Client: The target is YceI, a polyisoprenoid-binding protein from Bacteroidota: METQTATATTWSIDPTHSDIQFKVKHLVISTVTGSFGQYEGQVETIGDDFADAKISFSADINSISTGQEQRDGHLKSAEFFDAEQFPKLTFVSTSMTKTGDDTYSLTGDLTIHGVTKPVTLKVEHGGQMVDFYGQTKAGFEAAGTIKRKEFGLTWDGVTEAGGVVVSDDVKLVLNVQLTKQA

My starting minibinder is: QKLIMMIIEYMEYLQEKLEALEKEEAADKGDDEEGEARRRRRRILMRMLREQMEELEELYEELMQ

A model of the two together, with the target as the first chain:
């Protein structure tokens, strides 16, 4: 009996059932939640789980939304993301290590505003299902924290009272569904 | 008609799965790291099933117009 050939499986992120969010503390007790509305991603796996998966992701900075048009416009401007020069946020994995039954540590190179820094995300795999159309779906939550100033996003708003408005810490909150590709 | 029946049958399947997971959630009393991880994973799967249910409900309503 020959050794079974491991088949590489390609998964695509399902943007209809995924939510790519970031959260930033604002005025001490407030949290601003933003999301990206246009993005794509691929995951390549070998074998039955997501250990050692290869992941690539790209989000369109111009698709950012925080629920307030004036803030969204400022975020896209040269004062912050500078979407005209740097239209994409990208992530390319460097390792995906299983840390428990359905948990992983995902490390990769995150590029924002032309600056690339390694980031580590804690990933929870919730399970898989076959949808009504016969497609295999896998569900995940992932989270991590970055420091926006490390990416050159150094704008510090001043409140009407002169206090610090926006935290350097940005929490990434990712709810991801993948669709298995042919 | 066949499509409508397939939708109804799949929605029943989803409901059975959701009810089983809800029963597990109610019985899960762990408040340590393992318990929290179980609840997060269960939440992820339940959201997938609920989103599918919502999508099928919308399709059903469109077909019945």
């Amino acid at each position: 009996m020959e050794t079974q050939t491991a088949t590489a499986t390609t998964w695509s992120i399902d943007p209809t059932h995924s939510d790519i969010q970031f959260k930033v503390k604002h005025l001490v007790i407030s949290t601003v939640t933003g999301s990206f509305g246009q993005y794509e991603g691929q995951v390549e796996t070998i074998g039955d789980d997501f250990a050692d998966a290869k992941i690539s992701f790209s989000a369109d900075i111009n698709s950012i939304s925080t629920g307030q048009e004036q803030r969204d416009g400022h975020l896209k401007s040269a004062e912050f993301f500078d979407a005209e020069q740097f239209p994409k946020l990208t992530f390319v994995s460097t390792s995906m290590t299983k840390t428990g039954d359905d948990t992983y540590s995902l490390t990769g190179d995150l590029t924002i505003h032309g600056v690339t820094k390694p980031v580590t995300l804690k990933v929870e795999h919730g399970g898989q299902m076959v949808d009504f159309y016969g497609q295999t779906k896998a569900g995940f939550e992932a989270a991590g924290t970055i420091k926006r100033k490390e990416f050159g996003l150094t704008w510090d708003g001043v409140t009407e009272a002169g206090g610090v408005v926006v935290s350097d810490d940005v929490k990434l909150v990712l709810n991801v569904q993948l669709t298995k590709q042919a | 008609q066949k499509l409508i029946m397939m939708i109804i049958e799949y929605m029943e399947y989803l409901q059975e799965k959701l009810e089983a997971l809800e029963k597990e959630e109610a019985a899960d009393k762990g408040d340590d790291e393992e318990g929290e991880a179980r609840r997060r994973r269960r939440r992820i799967l339940m959201r997938m099933l609920r989103e599918q249910m919502e999508e099928l409900e919308e399709l059903y309503e469109e077909l019945m117009q």

Where does it sit?

Consultant: Its second helix lies across target strands bearing E124, G126, G127, M129, G139, E141 and Q177, and reaches H17 in a loop. Both helices meet the target's loop residue F132. All structures and outcomes here are computed, with no experimental test.

Client: Take binder changes M6R, R43H and M48V. M6 touches target F132, R43 pairs with E141, and M48 covers M129, K137 through G139, and Q177. Is binding worse or better?

Consultant: Neither, by prediction, so the start remains the reference. R6 keeps F132, H43 loses the salt bridge, and V48 retains only M129 and Q177. Binder L45 gains G127, perhaps compensating.

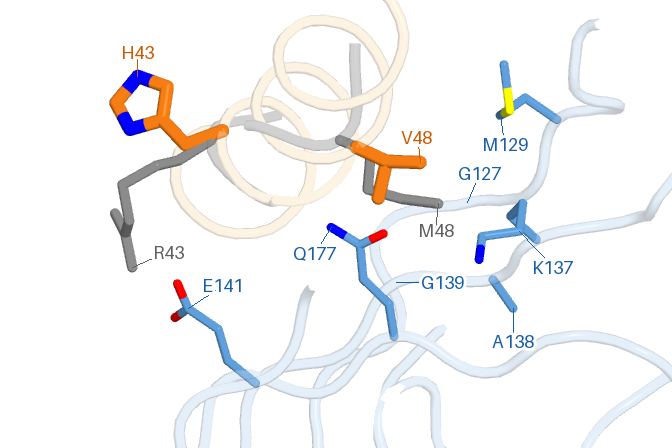
M48V and R43H near target M129, E141 and Q177, with old side chains gray, new ones orange and target residues blue. These views use one predicted model apiece and draw its polar contacts as dashes; the text follows the consensus of the predictions, so the two can differ.

Client: L45 only grazes target G126 and Q128. Weaker or stronger with L45D?

Consultant: Weaker, as modelled. D45 meets G126 and hydrogen-bonds to the G127 backbone, while binder R41 loses H125. Shielding a charge from water probably costs more than that bond repays.

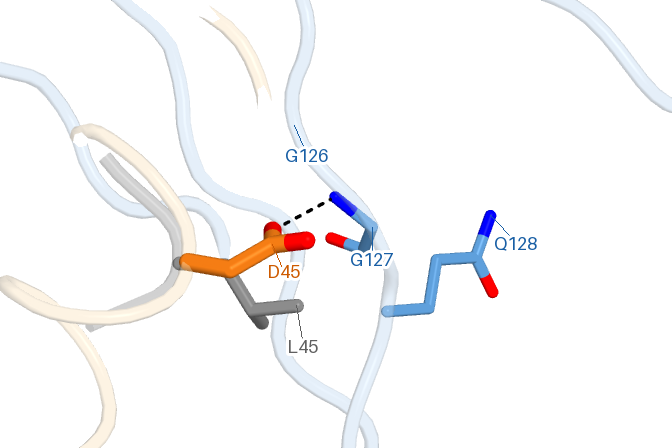
L45D beside target G126, G127 and Q128.

Client: Next, R40H, I44T and E51Q. R40 pairs with target E124, I44 covers E124, G126 and G139 through E141, and E51 touches H17 and hydrogen-bonds to Q177. Do they favour binding?

Consultant: They are predicted to disfavour it. Q51 keeps its partners, H40 trades the salt bridge for a hydrogen bond, and T44 bonds to E141 but loses E124 and F140. Binder R43 also loses E141. Reduced charge pairing and nonpolar coverage could both contribute.

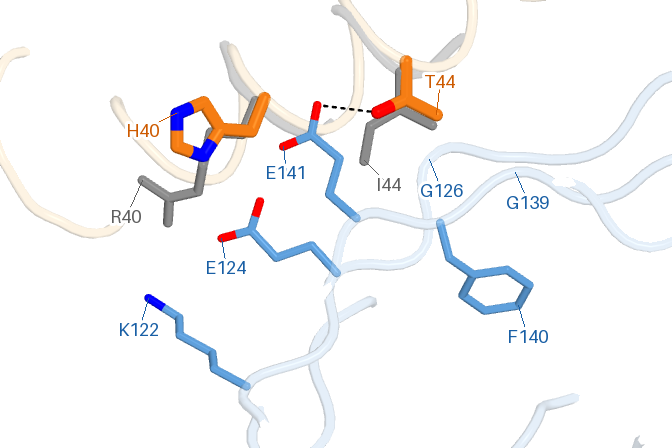
I44T and R40H near target E124, G126, G139 and E141.

Client: M6 meets target F132, A37 skims E124, and I44 covers the strands. How would you classify M6A, A37Q and I44T?

Consultant: Detrimental to predicted affinity. A6 keeps F132, Q37 makes only glancing contacts, and T44 behaves as before. I44T is common to both setbacks, suggesting that this patch prefers hydrocarbon, though neither design isolates it.

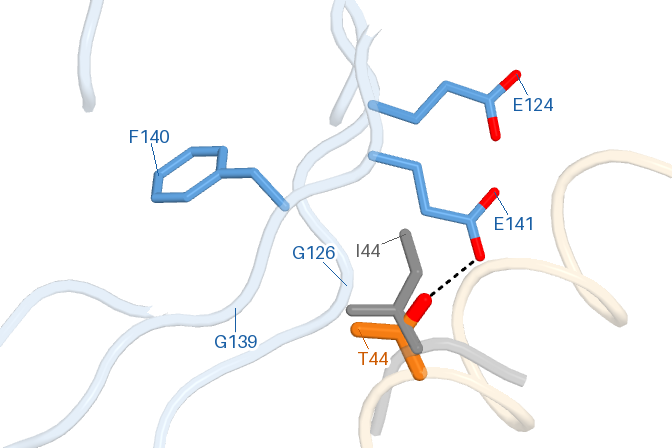
I44T over target G126, G139, F140 and E141.

Client: What are M6I, R47V and E51D likely to do? Target F132 meets M6, E141 and N175 bond with R47, and H17 and Q177 meet E51.

Consultant: Likely nothing. I6 and D51 preserve their contacts, while V47 merely brushes Q177. R47's bonds seem dispensable, perhaps because water solvates those groups about as well.

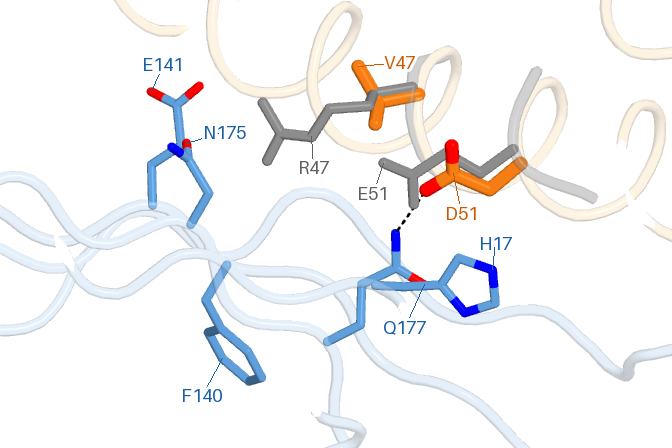
E51D and R47V near target H17, E141, N175 and Q177.

Client: Does L45F, replacing that leucine at the edge of target G126 and Q128, weaken the interaction?

Consultant: No, the modelled interaction tightens, and this becomes the reference. F45 rests on G127 and M129, although binder R41 loses H125. Glycine leaves the backbone exposed, and the ring plausibly fills that space better than leucine.

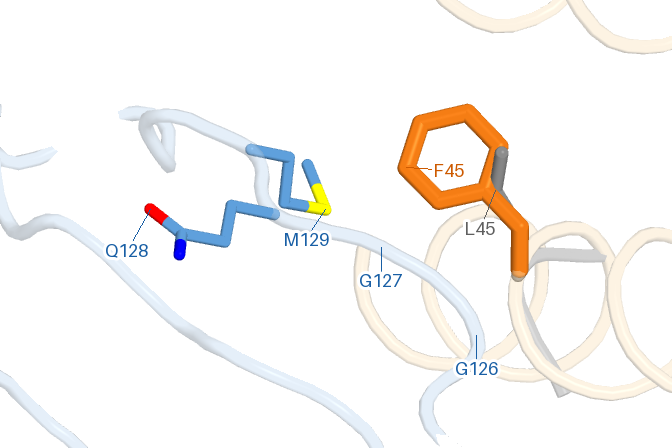
L45F beside target G126 through M129.

Client: Now R40N, I44H and E51K, where R40 pairs with target E124, I44 covers the strands, and E51 meets H17 and Q177. Worse or better?

Consultant: Far worse, by prediction. The binder has no reliable placement, so its contacts cannot explain the result. A bulky polar ring at 44 is one suspect, and lost charge at 40 another.

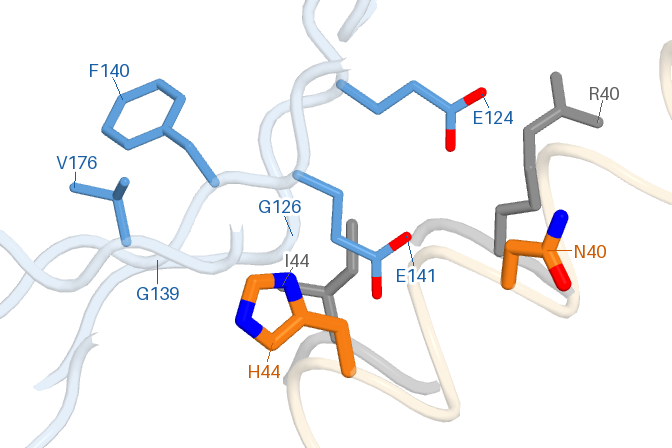
I44H and R40N with target E124, G126, G139 and E141.

Client: Weaker or stronger with E51R alone, replacing the glutamate at target H17 and Q177?

Consultant: Neither, as computed. R51 gives up Q177 but bonds to the H17 backbone and pairs with D19. New partners apparently let this position accept either charge.

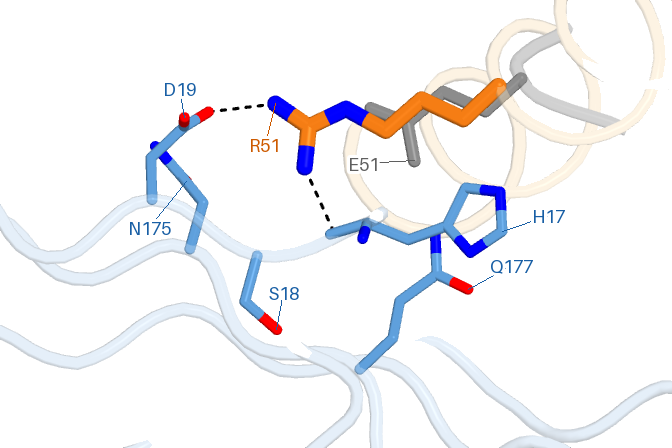
E51R near target H17, D19 and Q177.

Client: Consider Y10F, A37S and E51D. Y10 lies against target D131 and F132 and bonds to the V130 backbone, A37 has no lasting partner, and E51 meets H17 and Q177. Do they favour binding?

Consultant: They favour it in the predictions, and all enter the reference. F10 keeps D131 and F132 without the hydroxyl's bond, S37 hydrogen-bonds to E124, and D51 keeps its partners. Binder R41 regains H125. The serine bond may help, but the credit cannot be divided.

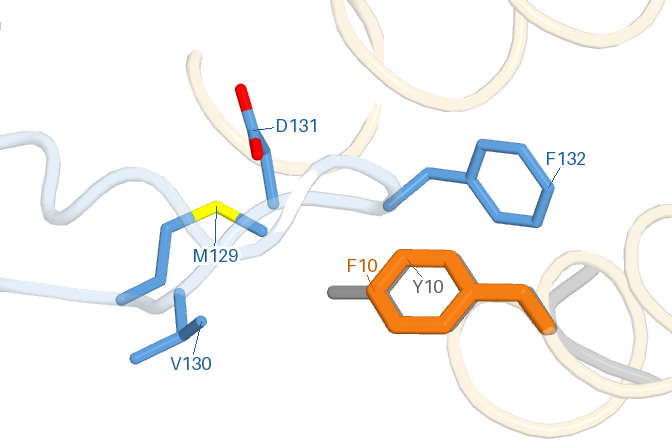
Y10F beside target V130, D131 and F132.

Client: M64 has no persistent target contact. How would you classify M64S?

Consultant: Neutral for expected affinity. S64 also stays clear of the target, which probably explains why.

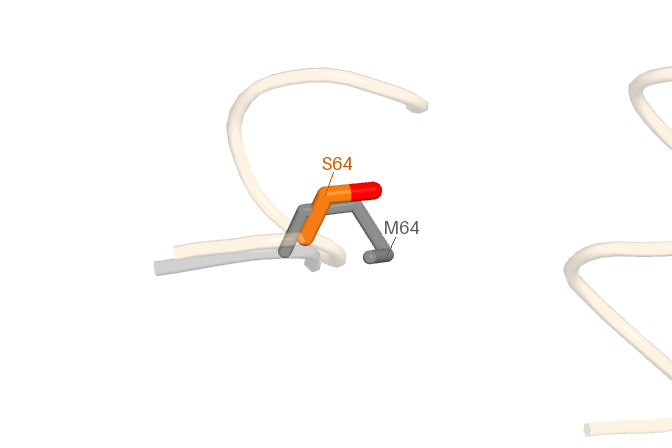
M64S, with no target residue close enough to draw.

Client: What are F45W, D51Y and E55L likely to do? F45 rests on target G127 and M129, D51 meets H17 and Q177, and E55 grazes H17.

Consultant: Likely diminish binding greatly. W45 adds Q128, and Y51 and L55 lie against H17, but the Q177 bond disappears. Tryptophan may be too large, or the H17 region may prefer polar neighbours. More contact need not mean a better fit.

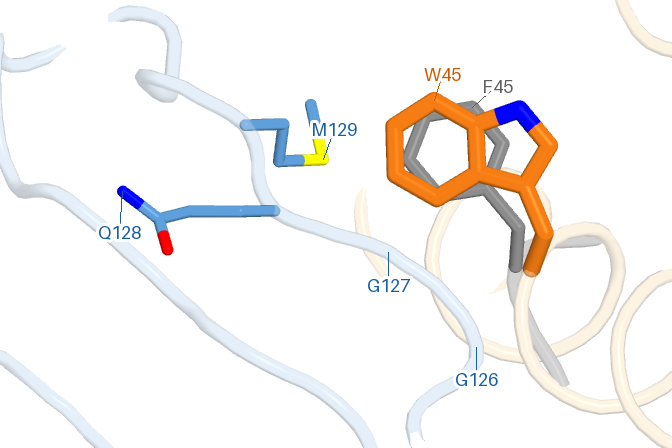
F45W beside target G126 through M129.

Client: S37 bonds to target E124, R40 pairs with it and touches E141, and L56 meets F132. Do S37T, R40M and L56F weaken the interaction?

Consultant: Yes, it is predicted to weaken. F56 adds Y133, but T37 loses the hydrogen bond and M40 cannot form a salt bridge. Leaving E124 without those polar partners is a plausible cause.

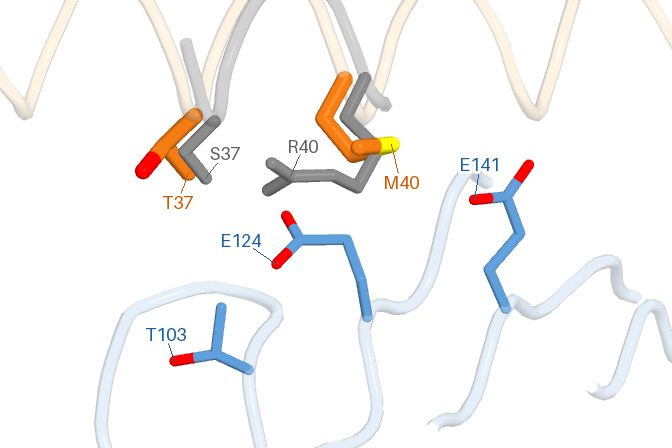
R40M and S37T near target T103, E124 and E141.

Client: Worse or better with K29H, R43H and F45M? Here K29 and R43 lack stable partners, while F45 covers target G127 and M129.

Consultant: Essentially unchanged in the model. Neither histidine engages the target, and M45 lies on G127 and Q128. Flexible, nonpolar methionine seems able to stand in for the ring.

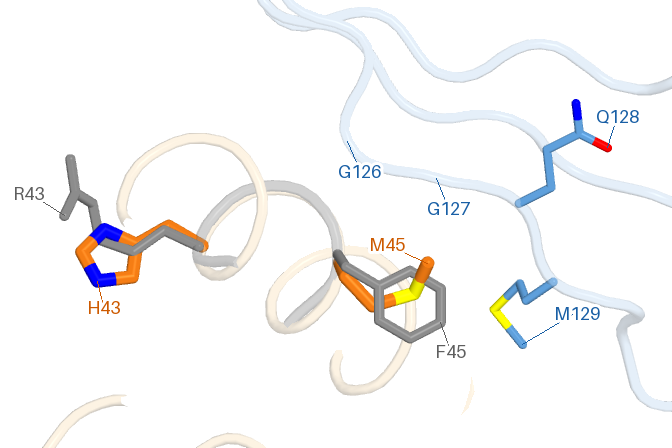
F45M and R43H, with target G126 through M129.

Client: M6 leans on target F132. Weaker or stronger with M6R alone?

Consultant: Neither is expected. R6 still touches F132, as alanine and isoleucine do here, so this contact appears undemanding.

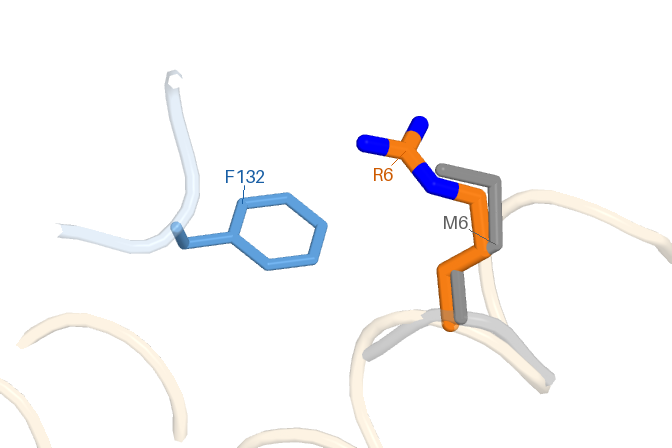
M6R beside target F132.

Client: Do L14M, I44S and L56N favour binding? L14 skims target M129, I44 covers the strands, and L56 meets F132.

Consultant: They strongly disfavour it, by prediction. M14 still only skims M129, S44 keeps just E141, and N56 largely withdraws from F132, although binder L59 now meets it. Losing nonpolar bulk at 44 and 56 is the likely cost.

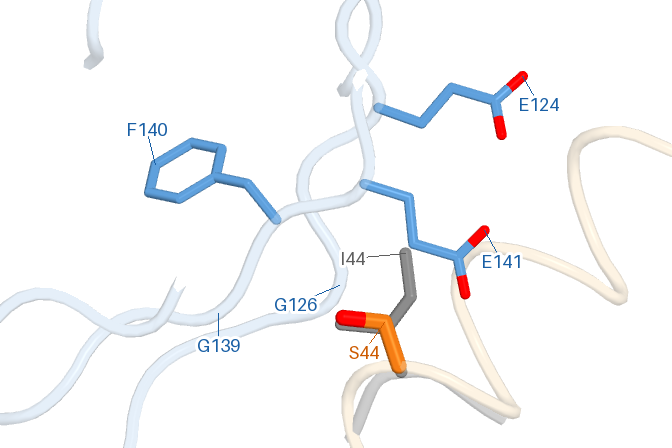
I44S near target G126, G139, F140 and E141.

Client: E12 has no regular partner on the target. How would you classify E12A?

Consultant: Neutral, as computed. A12 has none either, and alanine suits a helix.

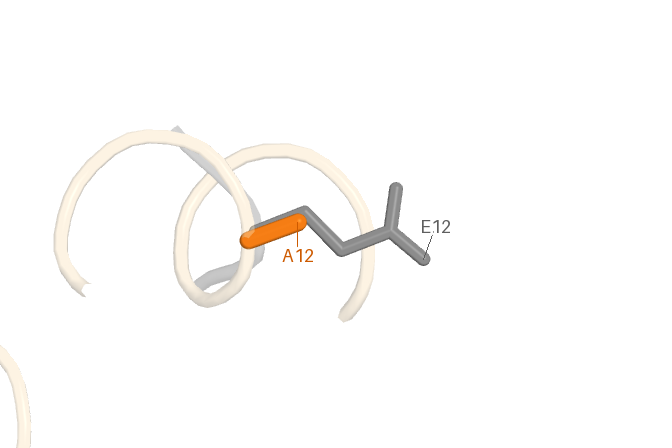
E12A, with no target residue near enough to show.

Client: R41 pairs with target D102 and touches H125. What's R41Q likely to do?

Consultant: Likely nothing. Q41 hydrogen-bonds to E124 and the D102 backbone, which may offset the lost salt bridge.

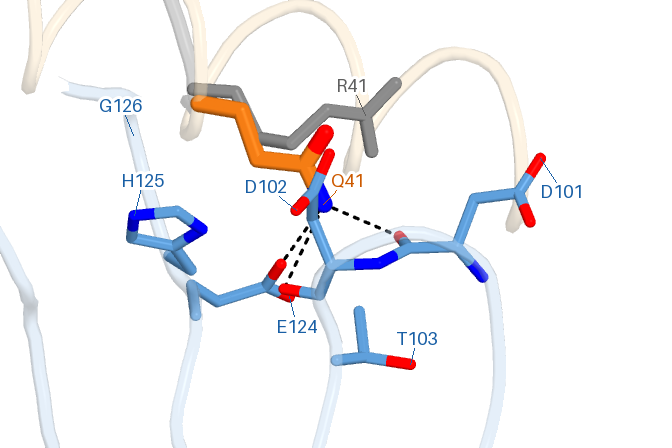
R41Q near target D102, E124 and H125.

Client: Take M6R, R43H, I44V and E55D. M6 meets target F132, R43 is unengaged, I44 covers the strands, and E55 grazes H17. Do they weaken the interaction?

Consultant: No, it tightens in the model, and all are carried forward. R6 keeps F132, and H43 stays unengaged. V44 retains G126 and G139 through E141, and D55 hydrogen-bonds to H17. Binder R40 gains a salt bridge to E141, while R41 loses its bridge to D102. M6R is neutral alone and R43H appears in neutral combinations, which points to I44V or E55D without isolating either.

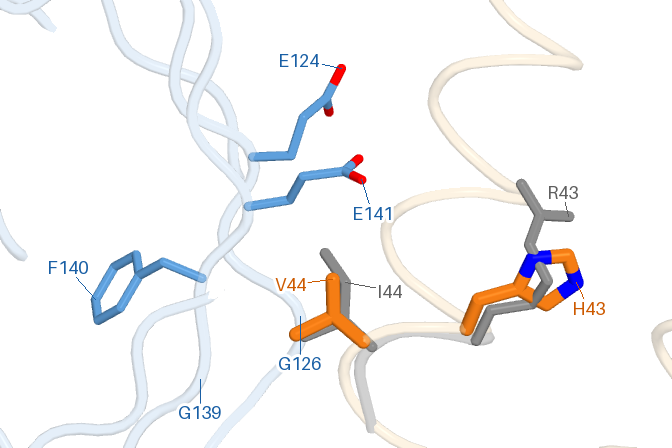
I44V and R43H near target G126, G139, F140 and E141.

Client: Which design is best overall?

Consultant: That one, with a confidently modelled interface and far better predicted binding than the start. It carries M6R, Y10F, A37S, R43H, I44V, L45F, E51D and E55D: QKLIMRIIEFMEYLQEKLEALEKEEAADKGDDEEGESRRRRRHVFMRMLRDQMEDLEELYEELMQ

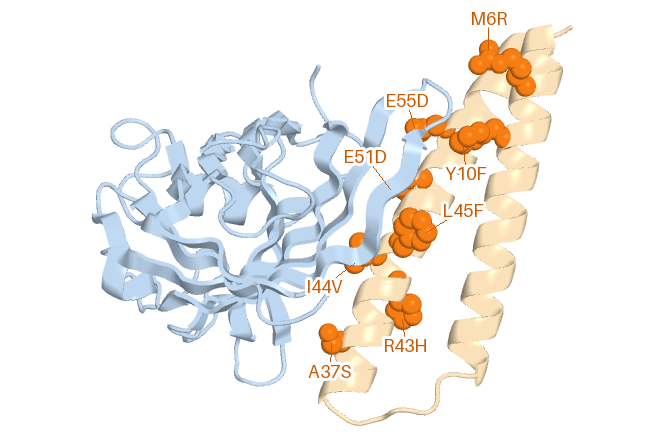
The final complex, with the target pale blue, the binder pale orange and changed side chains as orange spheres.

Client: So what does this target want from a binder?

Consultant: The predictions favour nonpolar side chains over its glycine-rich strands: valine or isoleucine at binder position 44, and phenylalanine or perhaps methionine at 45, with M48 and L49 against target M129. Binder L3, I7, F10 and L56 gather around target F132.

Around that core they favour polar partners: binder S37 and R40 for target E124, and aspartates at 51 and 55 for Q177 and H17. Binder positions 6, 41, 43 and 47 look tolerant, as does the charge at 51.

They disfavour aspartate at 45. On the less certain evidence of combined changes, they also argue against polar residues at 44 or 56, losing the arginine at 40, and adding bulky hydrophobic groups at 45, 51 and 55 together.